# A helical minibinder against MntR

The target was MntR from Akkermansiaceae, a transcriptional regulator from a family of metal-sensing proteins, and the sequence used may represent just one domain.

Target sequence: MSTPFTRLSRSAEDYLEAIGHLCRESGKAQVSDVAAMLNVKKPSVTAAVHQLAEEGLITYRRYAPIELTERGKQYADRVIQSHRILQRFLVEIAGLTPERAEIAACSMEHILTFEEIDDMGARLEQQS

Starting binder, a 74-residue minibinder: PSSSFSEEERSFLRLLAAIVDKLAEAIEARRAEAEEEEEESEEDEAELEELAWLYRIFSRAFRRELEEMERRAQ

A model of the two together, with the target as the first chain:
Amino acid sequence: MSTPFTRLSRSAEDYLEAIGHLCRESGKAQVSDVAAMLNVKKPSVTAAVHQLAEEGLITYRRYAPIELTERGKQYADRVIQSHRILQRFLVEIAGLTPERAEIAACSMEHILTFEEIDDMGARLEQQS
Amino acid sequence: PSSSFSEEERSFLRLLAAIVDKLAEAIEARRAEAEEEEEESEEDEAELEELAWLYRIFSRAFRRELEEMERRAQ
Repeated sequence: MSTPFTRLSRSAEDYLEAIGHLCRESGKAQVSDVAAMLNVKKPSVTAAVHQLAEEGLITYRRYAPIELTERGKQYADRVIQSHRILQRFLVEIAGLTPERAEIAACSMEHILTFEEIDDMGARLEQQS
Repeated sequence: PSSSFSEEERSFLRLLAAIVDKLAEAIEARRAEAEEEEEESEEDEAELEELAWLYRIFSRAFRRELEEMERRAQ
């Protein structure tokens, strides 16, 4: 059973999620890749990265990729999993298109607790 | 009607109700913040519209499930 996380701000979670995705796909997350993924300017990414480092979720050094700490990886994985559960629930139960479900999942994942989202996931698994 | 199916349906109905309540709370909180600032941004309006749209979707799903449950209980 994982340790409960104090929810970060919506913006900080979005950055951490993007970093998590990049690390999973290519093994590294660079500031330019995060900026492109979130459609934001590099200075905004750098500011968010410094804040996430202060929270102990990432490590960042000049001219090097962003790296997740163990706690940062666990948090990013929880956010990514929560997003997938919500997106799937919205498609399968609420009948949204995948594209609309993606947008809605981004909005809902920050207003529900991880436990509530896990309950939605359990509902989906009973259906299979 | 079978009572075994109604238990699963009641659990799902409670989940939908919890989601609707959370969305209503989020809408109220966001409106209070926007009113206090006295200045609305396009991002704030878009967020409120998305939350309201989700609220309507889940409210309709909740009512639909409730109506189906009531029909099966007859």

The site on MntR was mostly helical, taking in Arg10 and the stretch from Phe89 to Gln126, with Leu96, Leu112 and Thr113 in loops. All structures and effects on binding described here came from computational prediction, not from laboratory measurement.

Each design was made from the running best and compared with it. Substitutions always refer to the binder. The starting binder had no reliably predicted position on the target, so its residues had no contacts to assign.

## The two binder helices

The first design, Glu8→Met/Lys22→Glu, changed two residues of helix 1. The predicted verdict was neutral for binding, and the starting sequence remained the running best. Met8 lay against the target's Gln126, while Glu22 met its Leu112 and Glu116. Two carboxylates so close together may have offset any benefit.

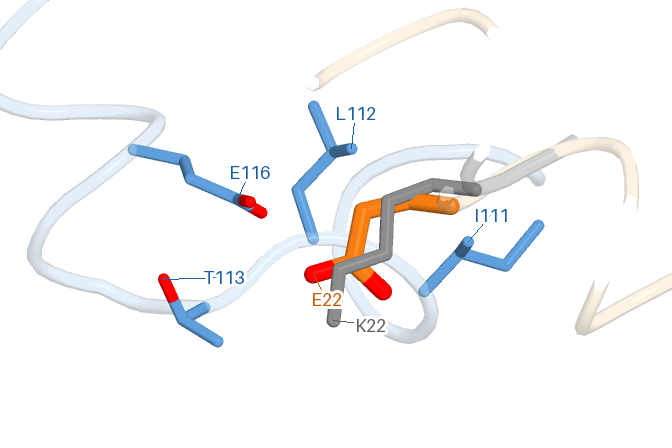
Lys22→Glu near the target's Ile111, Leu112, Thr113 and Glu116, with the old side chain in gray, the new one in orange and target residues in blue. The close-ups each come from a single predicted structure, whose polar contacts are dashed; some don't hold up in repeat predictions, and the text doesn't count them.

Leu15→Tyr/Lys22→Thr, also in helix 1, put an aromatic ring at one position and a short polar side chain at the other. From what the model said, it likely diminished binding. This design could not be placed with confidence either, leaving no contacts to explain the decline.

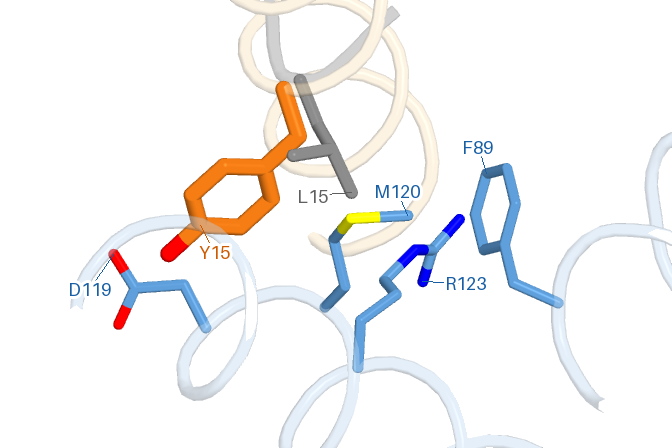
Leu15→Tyr with the target's Phe89, Asp119, Met120 and Arg123.

Glu50→Pro/Trp53→Phe altered helix 2. It was predicted to underperform the running best, and its position on the target remained uncertain. Proline can disrupt a helix and phenylalanine offers less surface than tryptophan, so either could have contributed.

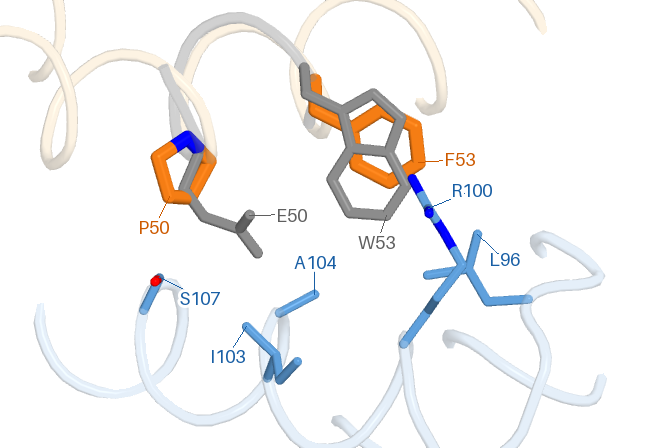
Glu50→Pro/Trp53→Phe with the target's Leu96, Arg100, Ile103, Ala104 and Ser107.

Ser6→Leu/Glu8→Gln added a hydrophobic side chain and removed a charge at the start of helix 1. The pair left the design a far stronger predicted binder, and it became the running best. It now had a defined pose, yet Leu6 made no consistent contact and Gln8 only grazed the target's Arg123 and Gln126. Such light contacts did not explain so large a gain, and neither substitution could be credited alone.

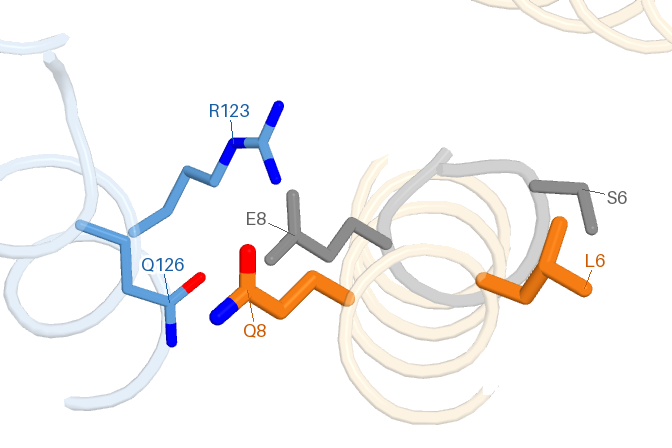
Ser6→Leu/Glu8→Gln with the target's Arg123 and Gln126.

## Helix 1 along the target's Phe89, Ile111 and Met120

In that pose, the binder's Leu15 rested on the target's Phe89, Asp119 and Met120, and its Leu51 brushed the target's Ile111. The next design carried Leu15→Ala/Leu51→Lys. Relative to the running best, it seemed in the model to strongly disfavor complex formation, and the pose was no longer reliable. Alanine may have left a gap, or lysine may have brought a charge into nonpolar surroundings.

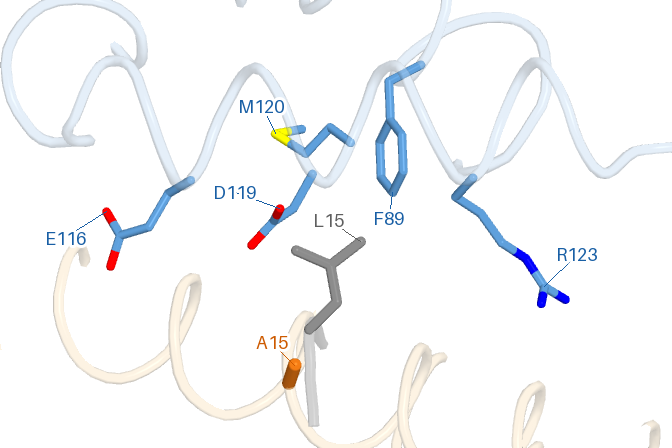
Leu15→Ala, laid onto the earlier design's pose, with the target's Phe89, Glu116, Asp119, Met120 and Arg123.

Leu15→Phe/Glu47→Ile enlarged the same leucine and replaced a helix 2 glutamate that formed a salt bridge with the target's Arg10. The computed effect was strongly destabilizing for binding, with no dependable placement. The ring may have fitted poorly, but isoleucine also could not supply the salt bridge, and the two effects were inseparable here.

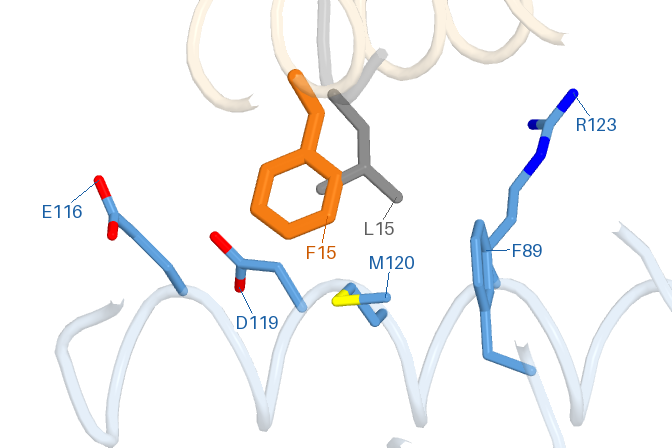
Leu15→Phe with the target's Phe89, Glu116, Asp119, Met120 and Arg123.

Further along helix 1, Lys22 lay against the target's Leu112 and formed a salt bridge with its Glu116, while neighboring Leu23 covered the target's Ile111. According to the model, Lys22→Leu/Leu23→His likely diminished binding a great deal. The binder's position became uncertain, plausibly because a charge pair was removed and a hydrophobic contact made more polar at the same time.

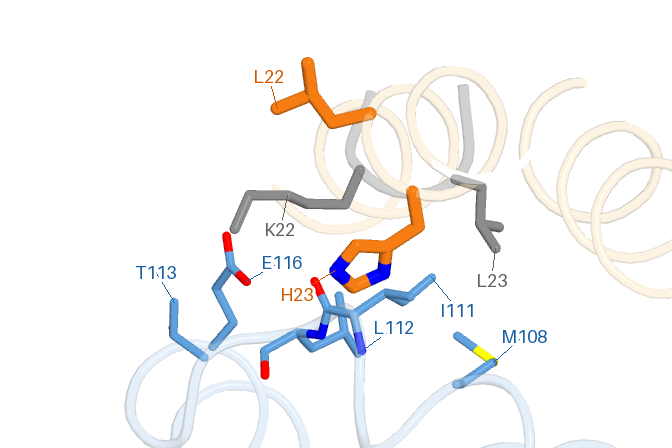
Lys22→Leu/Leu23→His, laid onto the earlier design's pose, with the target's Met108, Ile111, Leu112, Thr113 and Glu116.

Leu15→Asn/Leu23→His made both leucines polar, the first facing the target's Phe89 and Met120 and the second its Ile111. This design fell far short of the running best in the prediction and had no trustworthy pose. Polar groups are costly to bury without hydrogen-bond partners, which could explain the loss, although neither leucine was ever changed alone.

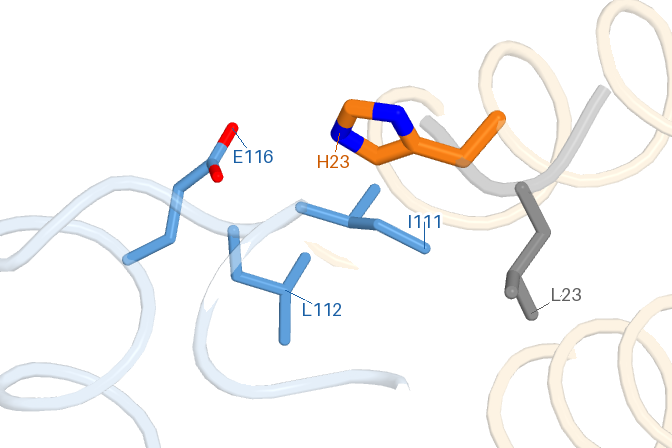
Leu23→His with the target's Ile111, Leu112 and Glu116.

## Around the target's arginines

Phe12→Tyr/Glu50→Val changed a helix 1 ring lying against the target's Phe89 and Arg123, and a helix 2 glutamate paired with its Arg100. The result was a weaker predicted binder. Tyr12 kept both of phenylalanine's contacts, while Val50 lost the salt bridge and leaned on the target's Ile103. The added hydroxyl or the missing charge could have been responsible.

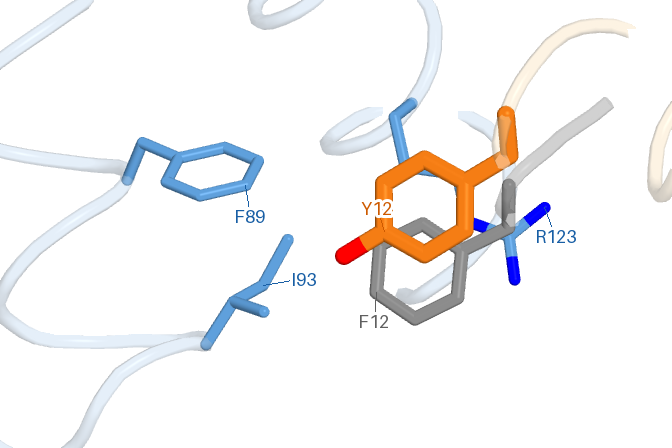
Phe12→Tyr with the target's Phe89, Ile93 and Arg123.

Glu47→Leu changed only the binder's partner for the target's Arg10. Against the running best, it appeared to disfavor the modelled complex heavily, and no convincing pose remained. Leucine is similar in bulk to glutamate but uncharged, so the loss pointed to the carboxylate and its salt bridge.

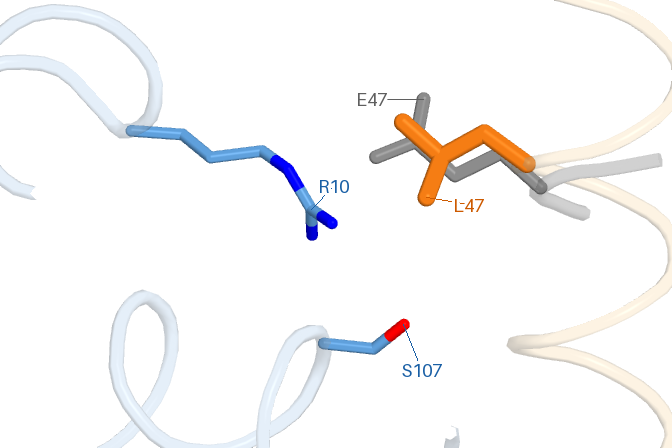
Glu47→Leu with the target's Arg10 and Ser107.

Glu50→His/Leu51→Ile replaced the partner of the target's Arg100 and the leucine that lightly touched its Ile111. It was predicted to be strongly destabilizing for binding, and the model could not settle on a placement. Histidine may have sat badly beside the arginine, or β-branched isoleucine may have suited the helix less well.

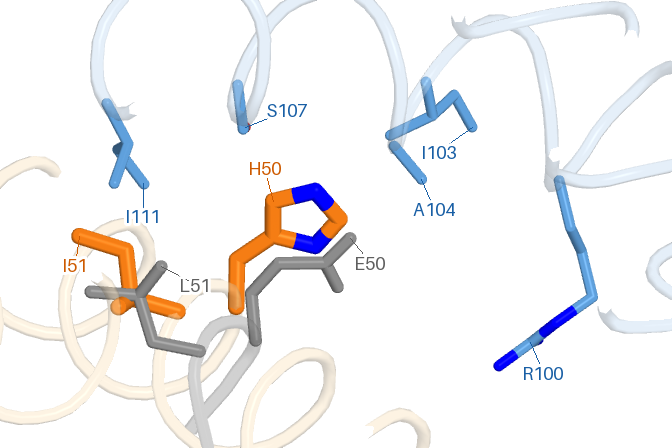
Glu50→His/Leu51→Ile with the target's Arg100, Ile103, Ala104, Ser107 and Ile111.

Glu47→Ser put a small polar residue in place of the glutamate bridging to the target's Arg10. By the model's account, it likely weakened binding greatly. Ser47 made no lasting contact with the target. Polarity alone was apparently insufficient, since serine has neither the charge nor the reach of glutamate.

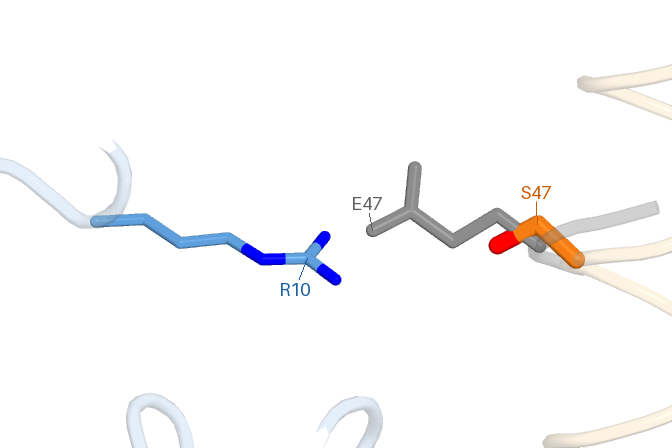
Glu47→Ser with the target's Arg10.

Gln8→Asn shortened, by one methylene, the side chain that skimmed the target's Arg123 and Gln126. It outperformed the running best in the prediction and took its place. Asn8 made a backbone hydrogen bond with the target's Arg123, so the shorter residue may have allowed better local geometry.

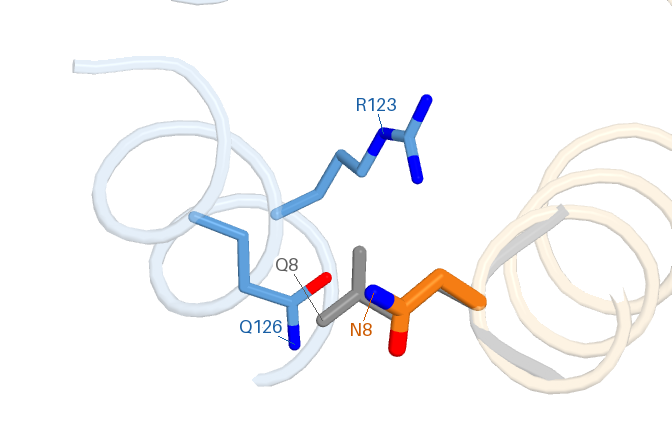
Gln8→Asn with the target's Arg123 and Gln126.

Asn8→Gln/Glu47→Asp reversed that substitution at the hydrogen bond to the target's Arg123, and shortened the acid paired with its Arg10. This left a far weaker predicted binder. Gln8 returned to its glancing contacts, and Asp47 found no stable partner. The reversal presumably accounted for part of the loss, but aspartate also seemed too short to hold the salt bridge despite its charge.

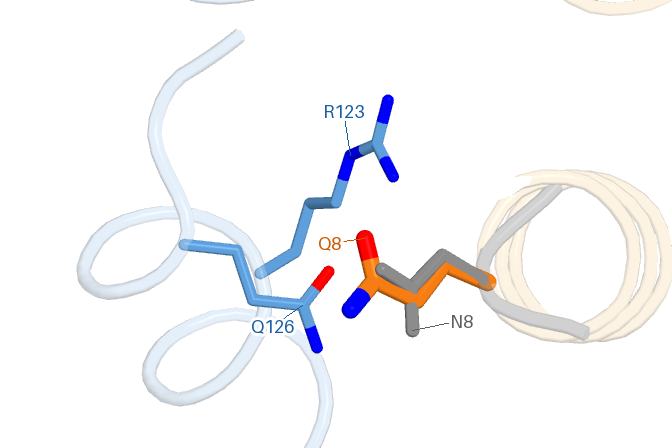
Asn8→Gln with the target's Arg123 and Gln126.

## Helix 2 over the target's Phe89

The binder's Phe58 sat against the target's Phe89, Leu90 and Met108. Relative to the running best, Phe58→Leu seemed to strongly disfavor complex formation in the model. Leu58 kept only the Met108 contact, and although the binder's Leu16 now reached the target's Phe89, this did not compensate. The larger, flat ring was probably needed to span all three residues.

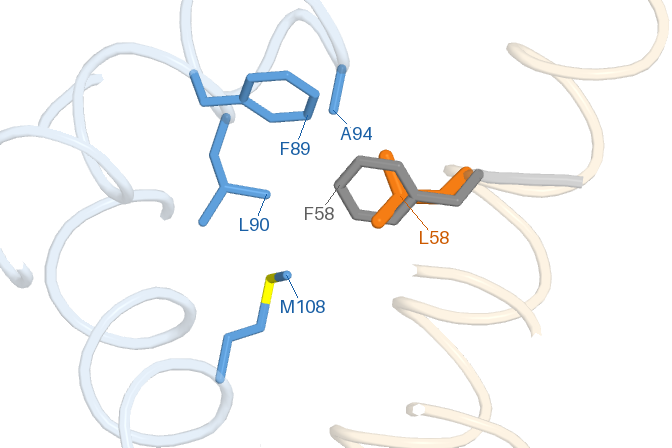
Phe58→Leu with the target's Phe89, Leu90, Ala94 and Met108.

Arg56→Pro/Ala61→Leu changed two helix 2 residues that had no consistent contact with the target. The pair was computed to be stabilizing for binding and became the running best. Leu61 packed against the target's Phe89 and Ile93, while Pro56 stayed off the interface. Extra hydrophobic coverage was the natural explanation, but it was not isolated from the proline, which would ordinarily strain a helix.

Contacts shifted elsewhere too. The binder's Leu15 gained the target's Glu116, and its Ile19 gained the target's Leu112. Its Ala26 left the target's Ile111, and its Arg30 came close to the like charge of the target's Arg10.

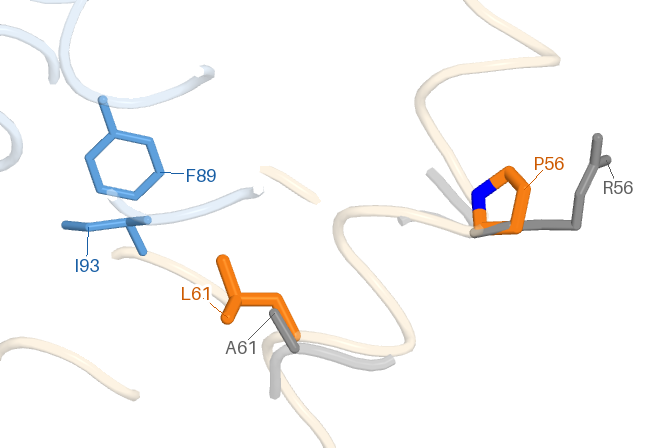
Arg56→Pro/Ala61→Leu with the target's Phe89 and Ile93.

## Helix 2 beside the target's Arg100

In this running best, Glu50 formed a salt bridge with the target's Arg100, lay against its Ile103 and hydrogen-bonded to the backbone of its Ala104. From what the model said, Glu50→Val likely had no appreciable effect on binding, and it was not carried forward. Val50 kept only the Ile103 contact, so the polar interactions apparently gave little net benefit, perhaps because they had to compete with water. This cast suspicion on Tyr12 in the earlier Phe12→Tyr/Glu50→Val design, though the background had since changed.

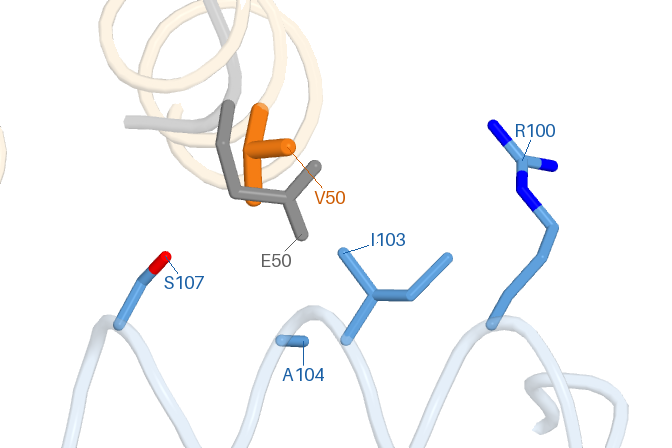
Glu50→Val with the target's Arg100, Ile103, Ala104 and Ser107.

Glu50→Val/Arg63→Asn replaced that glutamate again, along with an arginine that had no regular target contact. Its predicted binding roughly matched the running best, which stayed unchanged. Val50 again touched the target's Ile103, Asn63 remained away from the interface, and the binder's Ala26 regained the target's Ile111. Position 63 seemed to matter little for this exchange.

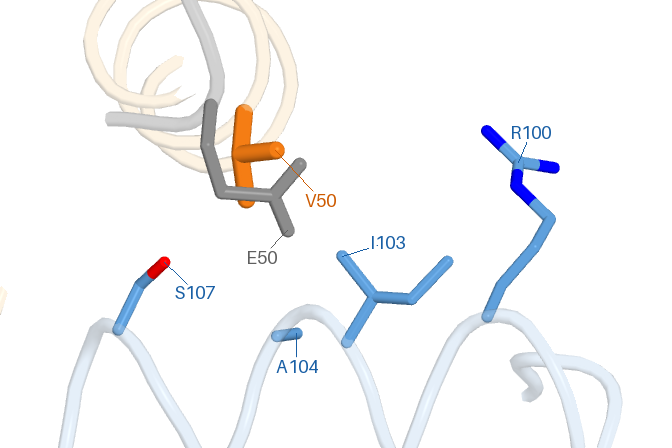
Glu50→Val with the target's Arg100, Ile103, Ala104 and Ser107.

## The complex and what MntR favors

The best design overall carried Ser6→Leu/Glu8→Asn/Arg56→Pro/Ala61→Leu. It was predicted to bind far better than the starting sequence, with a confidently modelled interface.

Final binder: PSSSFLENERSFLRLLAAIVDKLAEAIEARRAEAEEEEEESEEDEAELEELAWLYPIFSRLFRRELEEMERRAQ

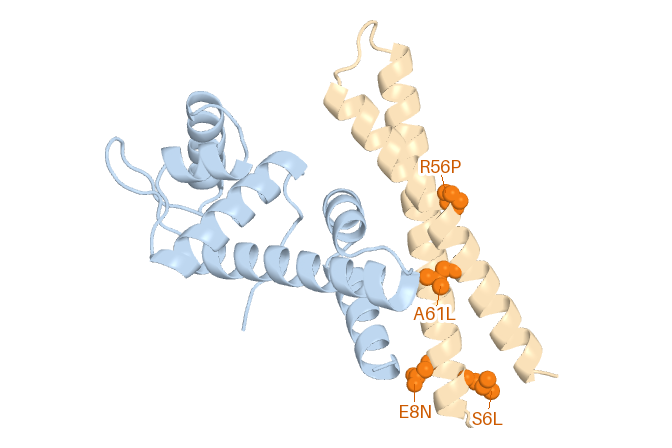
The whole final complex, with the target in pale blue, the binder in pale orange and side chains that differ from the start as orange spheres.

The predictions favored a hydrophobic face spread across both binder helices. On helix 2, an aromatic Phe58 covered the target's Phe89, Leu90 and Met108, and Leu61 extended the coverage to Ile93. The binder's Trp53 lay on the target's Leu96 and Arg100, and its Leu54 on the target's Ala104 and Met108. On helix 1, Phe12, Leu15, Ile19 and Leu23 ran along the target from Phe89 through Met120 and Leu112 to Ile111. Every design that replaced Leu15 or Leu23 did worse in the model, though always with a second substitution present.

Among the charged residues, the clearest preference was for a full-length glutamate at binder position 47, paired with the target's Arg10 and hydrogen-bonded to its Ser107. The binder's Lys22 complemented the target's Glu116, and its Glu9 and Glu65 paired with the target's Arg123, though none of these was tested singly. Asparagine was preferred to glutamine at binder position 8, even though it was not among the final complex's main contacts. Position 50 accepted valine as well as glutamate in the final background.

The predictions argued most firmly against removing or shortening the acid at position 47 and against trading the ring at 58 for leucine. More tentatively, they argued against polar side chains at 15 and 23, a marked change of size at 15, and tyrosine at 12.